Designing a minibinder against a restriction endonuclease S subunit

The starting design is a helical minibinder of 75 residues that lies across two helices of its target, restriction endonuclease subunit S from Bacillota. All structures and outcomes here are computed by a model, not measured, and real binding may differ.

Target sequence: MKIKIGDITKIRTGKLDANAADENGQYPFFTCSKEPLKINTYSYDCECVLVAGNGDLNVKYYNGKFDAYQRTYIIEDDSDGLLFMPYLYFFMESYIDELRKQSIGGVIKYIKLKNLTDALIELPSIEVQRKIVNIISKAKEIVRRKENEFELLDELVKARFVEMFGDLRVNDKGWKYYKLDELTELITDGEHATPKRTTQGIYLLSARNVLNHQLSLEDVDYIDYDEFSRISRRIIPREGDVLISCSGSIGRCCVVPKNIKFQMVRSIALLRFKSNINPVFAEYMITSDYLQNQINKSKTASSQANLFQGKIKSLKGVVPPLELQNQFASFVQEIDKSRLLNICLKSLVESVLKIRIFSEYKKSS

Starting binder sequence: DVEELVEIVKELSEELSEKAYNKLQEDILEKIKRAYYEGRLIMAKIYVRAEPMSDERKKELFEELGLAEEYEKVR

The two are predicted to dock like this:
């Protein structure tokens, strides 16, 4: 049976202006930002769920001494022993998209108290609530642990690159610089016209699908065979091609893996390197601070960044002996085994957390 | 780690409604298809192990994809 959150909680707001923060403070200061600030004093000492009342809505759990911004909601237990607060936290985290739909205002969205109090939650026995929290907490800890391992592996690969090839910014190994145009057989982009998209079919990639060192197909468009065939008359991406994002977050880069069929739009650039360049080496050279600084210098002052083919052709890289490039690529391949496991575990946990378990929970006990 | 996650999925499936269970099965099935068509057989194997359906249903799935010979590689 669903129950209104307002019937089992008490909800108040903080009282402080956001400018009350002190970076040297010892207590959390919960504002509407994703990351809490610090503060020297506290007004609250309780177990609660904190919900940002405006801006980019977010949910936090805390038990202890803190202070809060005047538009941050503080939700405490008022259920007479029927509610486990961490269970409410996970519910609210899963409910955040619904709150965003209910939010009002122009440039800065906000929610009202009624949006929280009218929210409906399944309230099973306290024992079941604790079991669900334990399961979800275990899943989230796996994700956090794997994100940390991914970051450590990424730093290890960056360190190996510098060890083998030096710091390209100062060029302590003395490599000759070359334009990427000189290192490639082909530099081109994807389809300029607007492809006719379908709900399923062959992948159609855009810049959002190009991440550093991997493709993301979580949010991807599709085209049918006829549209794929039309676009493919100019270029067909193949294993070993290097893709670069050219709009939005520019400069993300990955190598095309084997056994994938796709086309792409103009927000992706495709680089096909010559045989004296290992694509994995090229990928890491492009994502290095040296190449990324060159890419960032091309940005305009506008809020929208673009990376044009002419700029890509003029980027300067290096050509170490191919044997060294291949040794680095082999090292990356060994690291990638751990990355693949991490990617899968994170994706599975995200699938589990995406399912609205709190609204579709089985009432068996 | 894979075994740990498989157990978490099984524990959650015991607490889910039939509708939520079916949605989870469909989400993981989509991940199997994507991993396989991306050529990421190790990822496909991990997702197949996590899928909360019978081994017989998994085998039928691979046959429907035209991948019956490949099922032995990922089971």
């Amino acid at each position: 049976m669903k129950i209104k959150i307002g019937d089992i909680t008490k909800i108040r707001t903080g009282k402080l202006d956001a400018n009350a923060a002190d970076e040297n403070g010892q207590y959390p200061f919960f504002t509407c930002s994703k990351e809490p600030l610090k503060i020297n004093t506290y007004s609250y000492d309780c177990e609660c769920v904190l919900v940002a009342g405006n801006g980019d809505l977010n949910v936090k759990y805390y038990n202890g001494k803190f202070d809060a911004y005047q538009r941050t909601y503080i939700i405490e237990d008022d259920s007479d022993g029927l509610l486990f607060m961490p269970y409410l936290y996970f519910f609210m985290e899963s409910y955040i998209d619904e709150l965003r739909k209910q939010s009002i205002g122009g440039v800065i969205k906000y929610i009202k108290l009624k949006n929280l109090t009218d929210a409906l939650i399944e309230l099973p026995s306290i024992e079941v609530q604790r079991k669900i929290v334990n399961i979800i907490s275990k899943a989230k800890e796996i994700v956090r642990r794997k994100e940390n391992e991914f970051e450590l592996l990424d730093e290890l690969v960056k360190a190996r690159f510098v060890e083998m090839f030096g710091d390209l910014r100062v060029n302590d190994k003395g490599w000759k610089y070359y334009k990427l145009d000189e290192l490639t057989e082909l530099i081109t982009d994807g389809e300029h016209a607007t492809p006719k998209r379908t709900t399923q079919g062959i992948y159609l990639l855009s810049a959002r699908n190009v991440l550093n060192h991997q493709l993301s197909l979580e949010d991807v468009d599709y085209i049918d065979y006829d549209e794929f065939s039309r676009i493919s008359r100019r270029i067909i991406p193949r294993e070993g091609d290097v893709l670069i994002s050219c709009s939005g977050s520019i400069g993300r880069c990955c190598v095309v893996p084997k056994n994938i069929k796709f086309q792409m739009v103009r927000s992706i650039a495709l680089l096909r390197f010559k045989s004296n360049i290992n694509p994995v080496f090229a990928e890491y050279m492009i994502t290095s601070d040296y190449l990324q600084n060159q890419i960032n210098k091309s940005k305009t002052a506008s809020s929208q960044a673009n990376l044009f083919q002419g700029k890509i052709k003029s980027l300067k890289g290096v050509v170490p002996p191919l044997e060294l490039q291949n040794q680095f690529a082999s090292f990356v391949q060994e690291i990638d085994k751990s990355r693949l496991l991490n990617i899968c575990l994170k994706s599975l946990v995200e699938s589990v957390l995406k399912i609205r378990i709190f609204s579709e929970y089985k009432k068996s006990s | 780690d894979v075994e740990e996650l498989v157990e978490i999925v099984k524990e959650l499936s015991e607490e889910l409604s039939e509708k939520a269970y079916n949605k989870l099965q469909e989400d993981i099935l989509e991940k199997i298809k994507r991993a396989y068509y991306e050529g990421r057989l190790i990822m496909a194997k991990i997702y197949v192990r996590a899928e909360p359906m019978s081994d017989e249903r998994k085998k039928e799935l691979f046959e429907e994809l035209g991948l019956a010979e490949e099922y032995e590689k990922v089971r």

The binder's first helix runs along target Ile135, Ala139 and Ile142, with acidic side chains reaching target Lys131, Arg145 and Lys146. The end of that helix and the following loop hydrogen bond to the backbone of target Glu360 and Lys362. The second and third helices cover a largely hydrophobic stretch of the target between Leu340 and Ile355. Every substitution is made in the binder, and each mutant is built on and compared with the running best, initially the starting design.

1. What happens on changing glutamate 4 to tyrosine and glutamate 38 to leucine? Glu4 rests on target Ile142 and forms a salt bridge with Arg145, while Glu38 lies against target Leu217. The mutant ranks far worse, and the model cannot place it reliably. Losing the charge pair is a plausible cause, but the two substitutions are not tested separately.

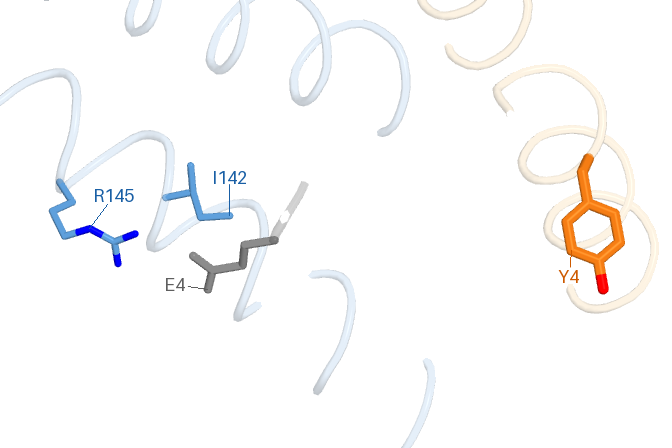
Glutamate 4 (gray) to tyrosine (orange) is overlaid on the earlier pose, beside target Ile142 and Arg145 (blue). Here and below, any dashes link polar atoms that lie close in one sampled model; the discussion ignores those that don't recur across predictions.

2. How does glycine 39 to alanine fare? Gly39, in the third helix, only grazes target Lys258 and Asn259. This design ranks far worse and has no dependable placement. Since alanine adds just a methyl group, the position may have no spare room, or may need a backbone shape that glycine adopts more easily.

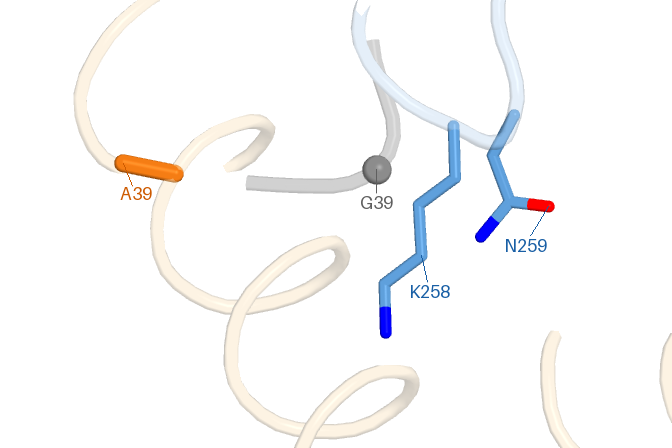
Glycine 39 to alanine is overlaid on the earlier pose, near target Lys258 and Asn259.

3. What does tyrosine 36 to leucine do? Tyr36 sits in a loop and makes no consistent contact with the target. The ranking is about the same, and the substitution is not kept. Leu36 finds no lasting partner either, which may explain the indifference, although neighboring binder Tyr37 now meets target Tyr203.

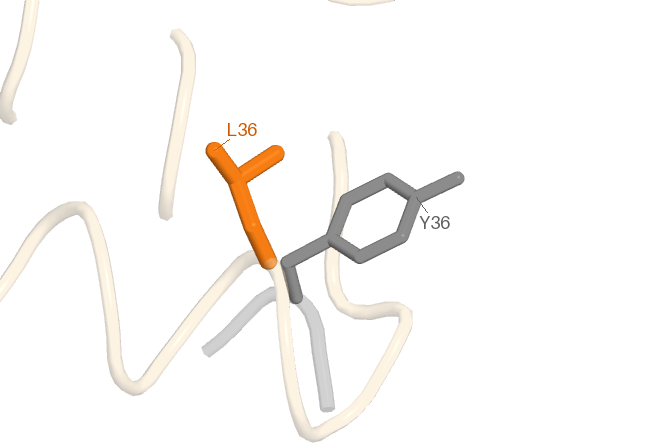
Tyrosine 36 to leucine is shown with no target residue near enough to draw.

4. What comes of combining leucine 5 to methionine, serine 17 to tyrosine, lysine 23 to arginine and tyrosine 47 to methionine? Leu5 touches target Leu345 and Leu348, Ser17 hydrogen bonds to the backbone of target Glu360, and Tyr47 covers target Cys344 and Leu348. Lys23 has no regular partner. Together they rank far worse, leaving the pose uncertain. Disturbed loop hydrogen bonds or looser hydrophobic packing could each be responsible.

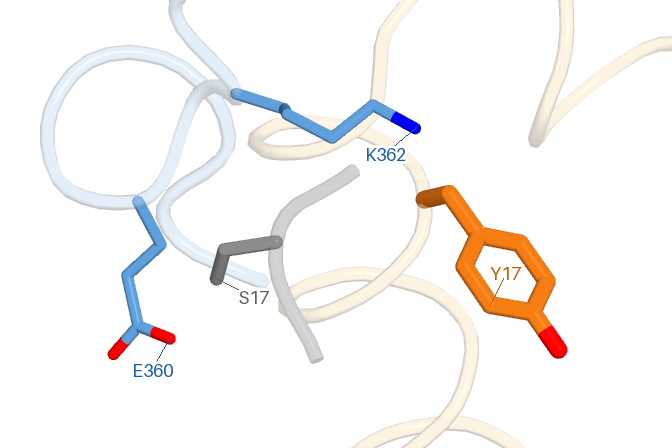
Serine 17 to tyrosine is overlaid on the earlier pose, with target Glu360 and Lys362.

5. What about isoleucine 28 to arginine with glycine 39 to serine? Ile28 leans on target Leu348, and Gly39 lies just within reach of target Lys258 and Asn259. The pair ranks far worse, with no trustworthy pose. A charge facing leucine is probably costly, and the alanine mutant suggests that replacing Gly39 could be damaging by itself.

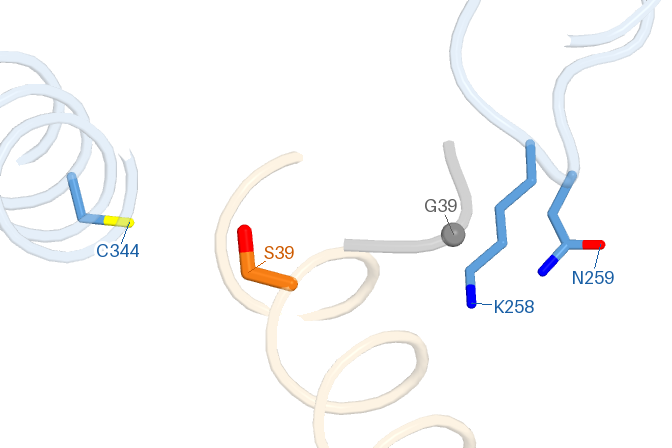
Glycine 39 to serine is overlaid on the earlier pose, among target Lys258, Asn259 and Cys344.

6. How does the second helix respond to leucine 24 to arginine, aspartate 27 to glutamate, isoleucine 28 to phenylalanine and lysine 31 to tyrosine? Leu24 contacts target Val352 and Ile355, Asp27 skims target Ser351, Ile28 meets target Leu348, and Lys31 hydrogen bonds to target Ser347. The result ranks far worse. Its placement is too uncertain to read contacts from, but added charge and bulk may fit this mostly nonpolar surface poorly.

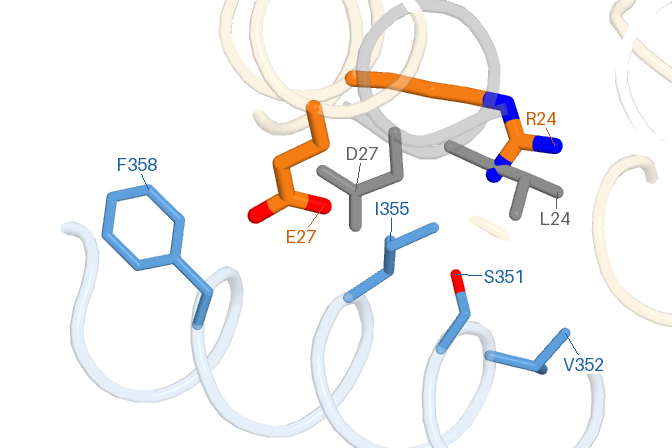
Leucine 24 to arginine and aspartate 27 to glutamate appear with target Ser351, Val352, Ile355 and Phe358.

7. Where does leucine 16 to phenylalanine land? Leu16, in the loop after the first helix, rests against target Ile357. The mutant ranks worse and cannot be positioned with confidence. Both side chains are hydrophobic, so the trouble is more likely the size or shape of the ring.

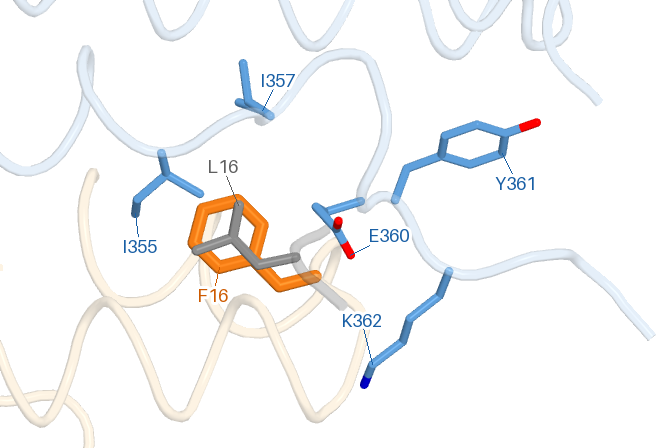
Leucine 16 to phenylalanine is shown among target Ile355, Ile357, Glu360, Tyr361 and Lys362.

8. What is the effect of lysine 23 to arginine alone? Lys23, in the second helix, has no persistent target contact. The ranking hardly moves, and the starting design remains the running best. Arg23 forms a salt bridge with target Glu360, and binder Glu14 gains a backbone hydrogen bond to target Lys362. Competition from water may leave such polar contacts with little net value.

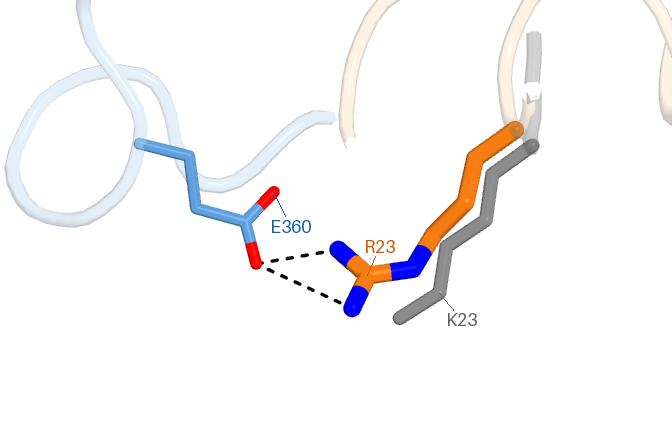
Lysine 23 to arginine is shown beside target Glu360.

9. What follows from arginine 34 to phenylalanine? Arg34, late in the second helix, only brushes target Tyr203, Leu217 and Glu218. This mutant ranks far better and becomes the running best. Phe34 lies against target Tyr222 and makes a backbone hydrogen bond to Tyr203, while binder Tyr36 settles onto target Leu217 and Pro257. An aromatic ring probably suits this tyrosine-bearing patch better than a flexible, charged chain. The fit also shifts elsewhere, as binder Ile28 and Ile46 lose hydrophobic contacts.

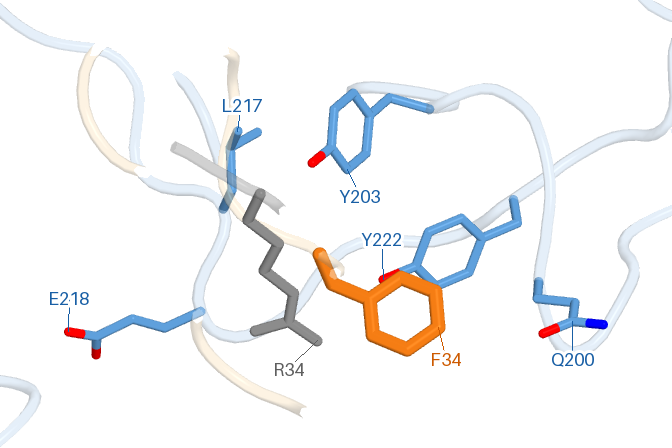
Arginine 34 to phenylalanine appears with target Gln200, Tyr203, Leu217, Glu218 and Tyr222.

10. How do leucine 5 to phenylalanine, glutamate 15 to tyrosine, tyrosine 36 to leucine and tyrosine 47 to phenylalanine do together? In the running best, Leu5 touches target Leu348 and Val349, Glu15 pairs with target Lys131, Tyr36 meets target Leu217 and Pro257, and Tyr47 has no stable contact. The combination ranks better, and all four are carried forward. Tyr15 spreads over target Val128, Lys131, Ile132, Ile135 and Tyr361, keeping the backbone hydrogen bond to Lys362. Phe5 adds target Val352, Phe47 reaches target Cys344, Ser347 and Leu348, and Leu36 has no firm contact. Broader nonpolar coverage may outweigh the lost salt bridge, though no single substitution can be credited.

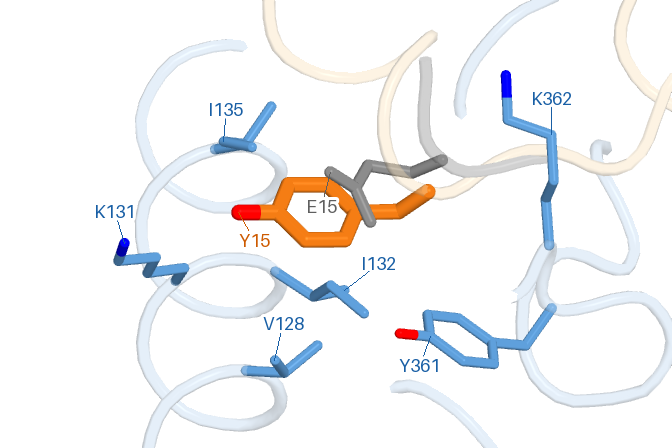
Glutamate 15 to tyrosine is shown with target Val128, Lys131, Ile132, Ile135, Tyr361 and Lys362.

11. What happens with lysine 23 to glutamate and glutamate 51 to phenylalanine? Neither original residue is in regular contact with the target. Ranking better, this mutant takes over as the running best. Glu23 only grazes target Ile355 and Phe51 has no consistent partner, so their own contacts do not explain the gain. It may be indirect, since binder Asp1 picks up salt bridges with target Arg145 and Lys146.

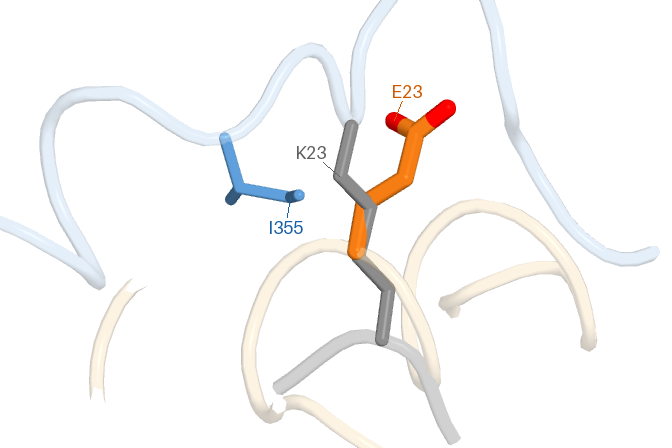
Lysine 23 to glutamate is shown next to target Ile355.

12. What results from aspartate 1 to glutamine, isoleucine 8 to valine, leucine 16 to arginine and leucine 36 to tyrosine? Asp1 pairs with target Arg145 and Lys146, though it is also near acidic Glu149. Ile8 touches target Lys138 and Ala139, Leu16 covers target Ile355 and Ile357, and Leu36 now meets target Leu217 and Ile260. The set ranks worse and is dropped. Gln1 trades the salt bridges for a hydrogen bond to target Lys146, and Arg16 leaves both isoleucines. Either loss could matter. Val8 contacts target Lys138 and Val352, and Tyr36 returns to target Leu217 and Pro257.

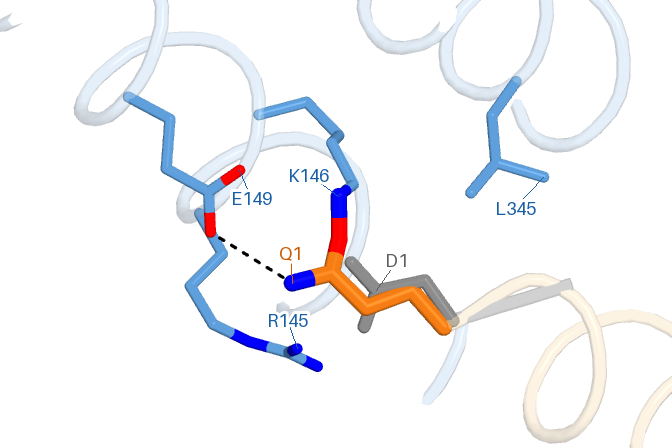
Aspartate 1 to glutamine appears with target Arg145, Lys146, Glu149 and Leu345.

13. How about leucine 16 to histidine with leucine 24 to phenylalanine? Leu16 lies on target Ile355 and Ile357, and Leu24 on target Ser351, Val352 and Ile355. This design ranks worse than the running best. Phe24 keeps the same partners, but His16 loses target Ile357, and binder Asp1 loses its salt bridges. Given the other mutants at position 16, losing leucine's fit there is a reasonable suspect.

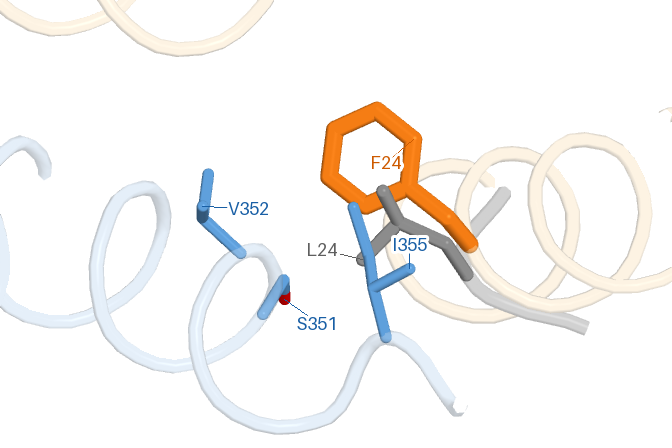
Leucine 24 to phenylalanine is shown against target Ser351, Val352 and Ile355.

14. What does valine 9 to phenylalanine bring? Val9, in the first helix, makes only glancing contact with target Val352. The mutant ranks far worse. Phe9 engages that valine no more closely, and the small contact shifts elsewhere do not explain the drop. The ring may crowd the binder's own helices.

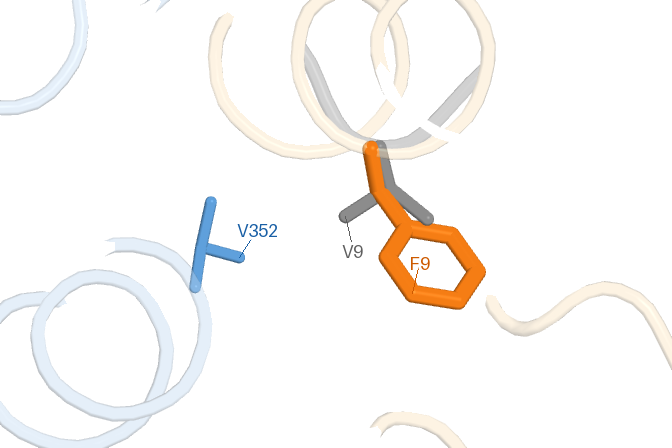
Valine 9 to phenylalanine is shown near target Val352.

15. How does glutamate 11 to aspartate compare? Glu11 rests on target Ile135 and forms a salt bridge with Lys138. The two designs rank about level, so Glu11 stays. The shorter Asp11 keeps the isoleucine contact but not the salt bridge, suggesting that this charge pair contributes little.

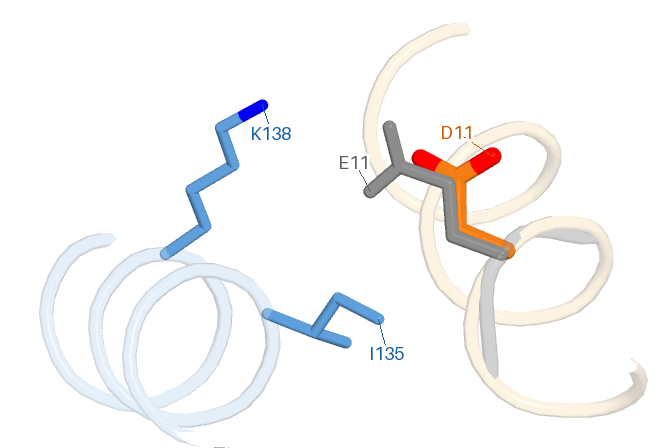
Glutamate 11 to aspartate appears beside target Ile135 and Lys138.

16. What is the outcome of alanine 20 to histidine? Ala20, early in the second helix, touches target Ile355. The ranking is essentially unchanged, and alanine is retained. His20 adds contact with target Glu360 while binder Asp1 loses its salt bridges, so gain and loss may cancel.

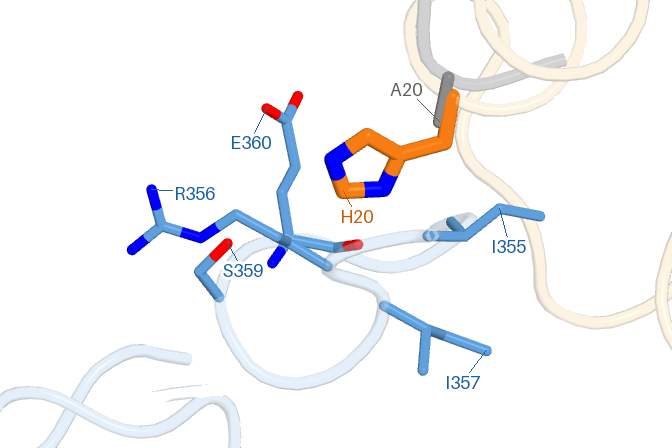
Alanine 20 to histidine is shown with target Ile355, Arg356, Ile357, Ser359 and Glu360.

17. Where does glutamate 38 to aspartate rank? In the running best, Glu38 merely skims target Leu340. The mutant ranks about the same and is not adopted. Asp38 lightly brushes target Lys258 and Leu340, and keeping the charge at such a marginal contact probably changes little.

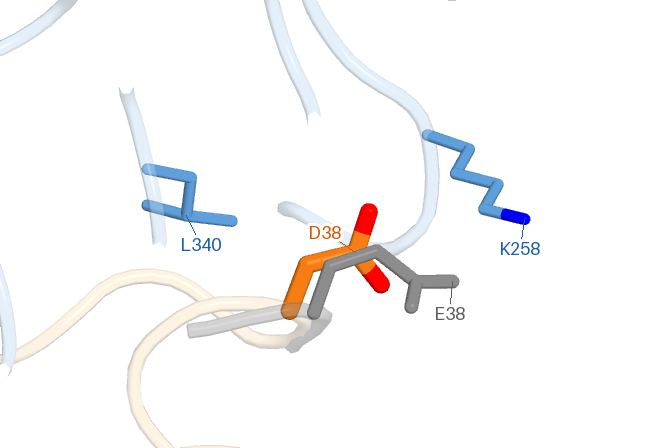
Glutamate 38 to aspartate is shown near target Lys258 and Leu340.

The best design overall is mutant 11, which ranks far better than the start and has a confidently predicted interface. It carries leucine 5 to phenylalanine, glutamate 15 to tyrosine, lysine 23 to glutamate, arginine 34 to phenylalanine, tyrosine 36 to leucine, tyrosine 47 to phenylalanine and glutamate 51 to phenylalanine.

Final binder sequence: DVEEFVEIVKELSEYLSEKAYNELQEDILEKIKFALYEGRLIMAKIFVRAFPMSDERKKELFEELGLAEEYEKVR

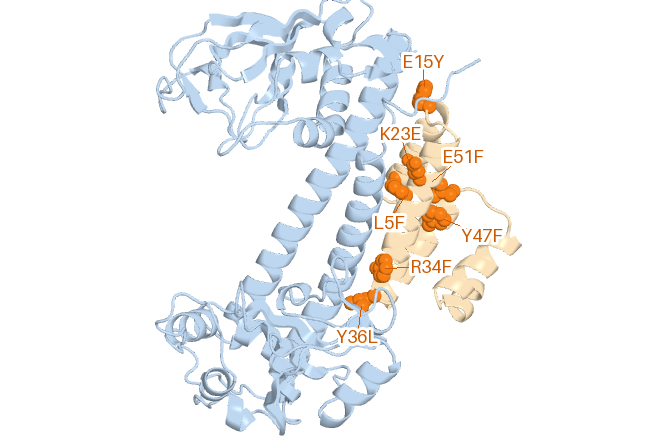
The whole final complex shows the target in pale blue and the binder in pale orange, with side chains that differ from the start as orange spheres.

What does this target want from a binder? The predictions favor hydrophobic coverage of its two helices. Binder Ile8, Leu12 and the aromatic Tyr15 line the target from Val128 to Ala139, while binder Phe5, Leu24, Ile28, Ile42, Met43 and Ile46 cover it from Leu340 to Ile355. Phenylalanine at binder position 34 is the only substitution shown to help by itself, although neither it nor Phe47 is among the final model's steady contacts, so its benefit may lie partly in how the binder folds or sits.

Around that surface, the predictions favor leucine at binder position 16 against target Ile355 and Ile357, flanked by backbone hydrogen bonds from binder Tyr15 and Ser17 to target Lys362 and Glu360. Acidic residues at binder positions 1 and 4 complement target Arg145 and Lys146, though salt bridges can come and go without moving the ranking.

The predictions argue most directly against enlarging binder Gly39 or putting phenylalanine at position 9 or 16. With less certainty, because these substitutions come in combinations, they also disfavor replacing binder Glu4 and placing charged or polar side chains at positions 16, 24 and 28, where the target offers mostly hydrocarbon.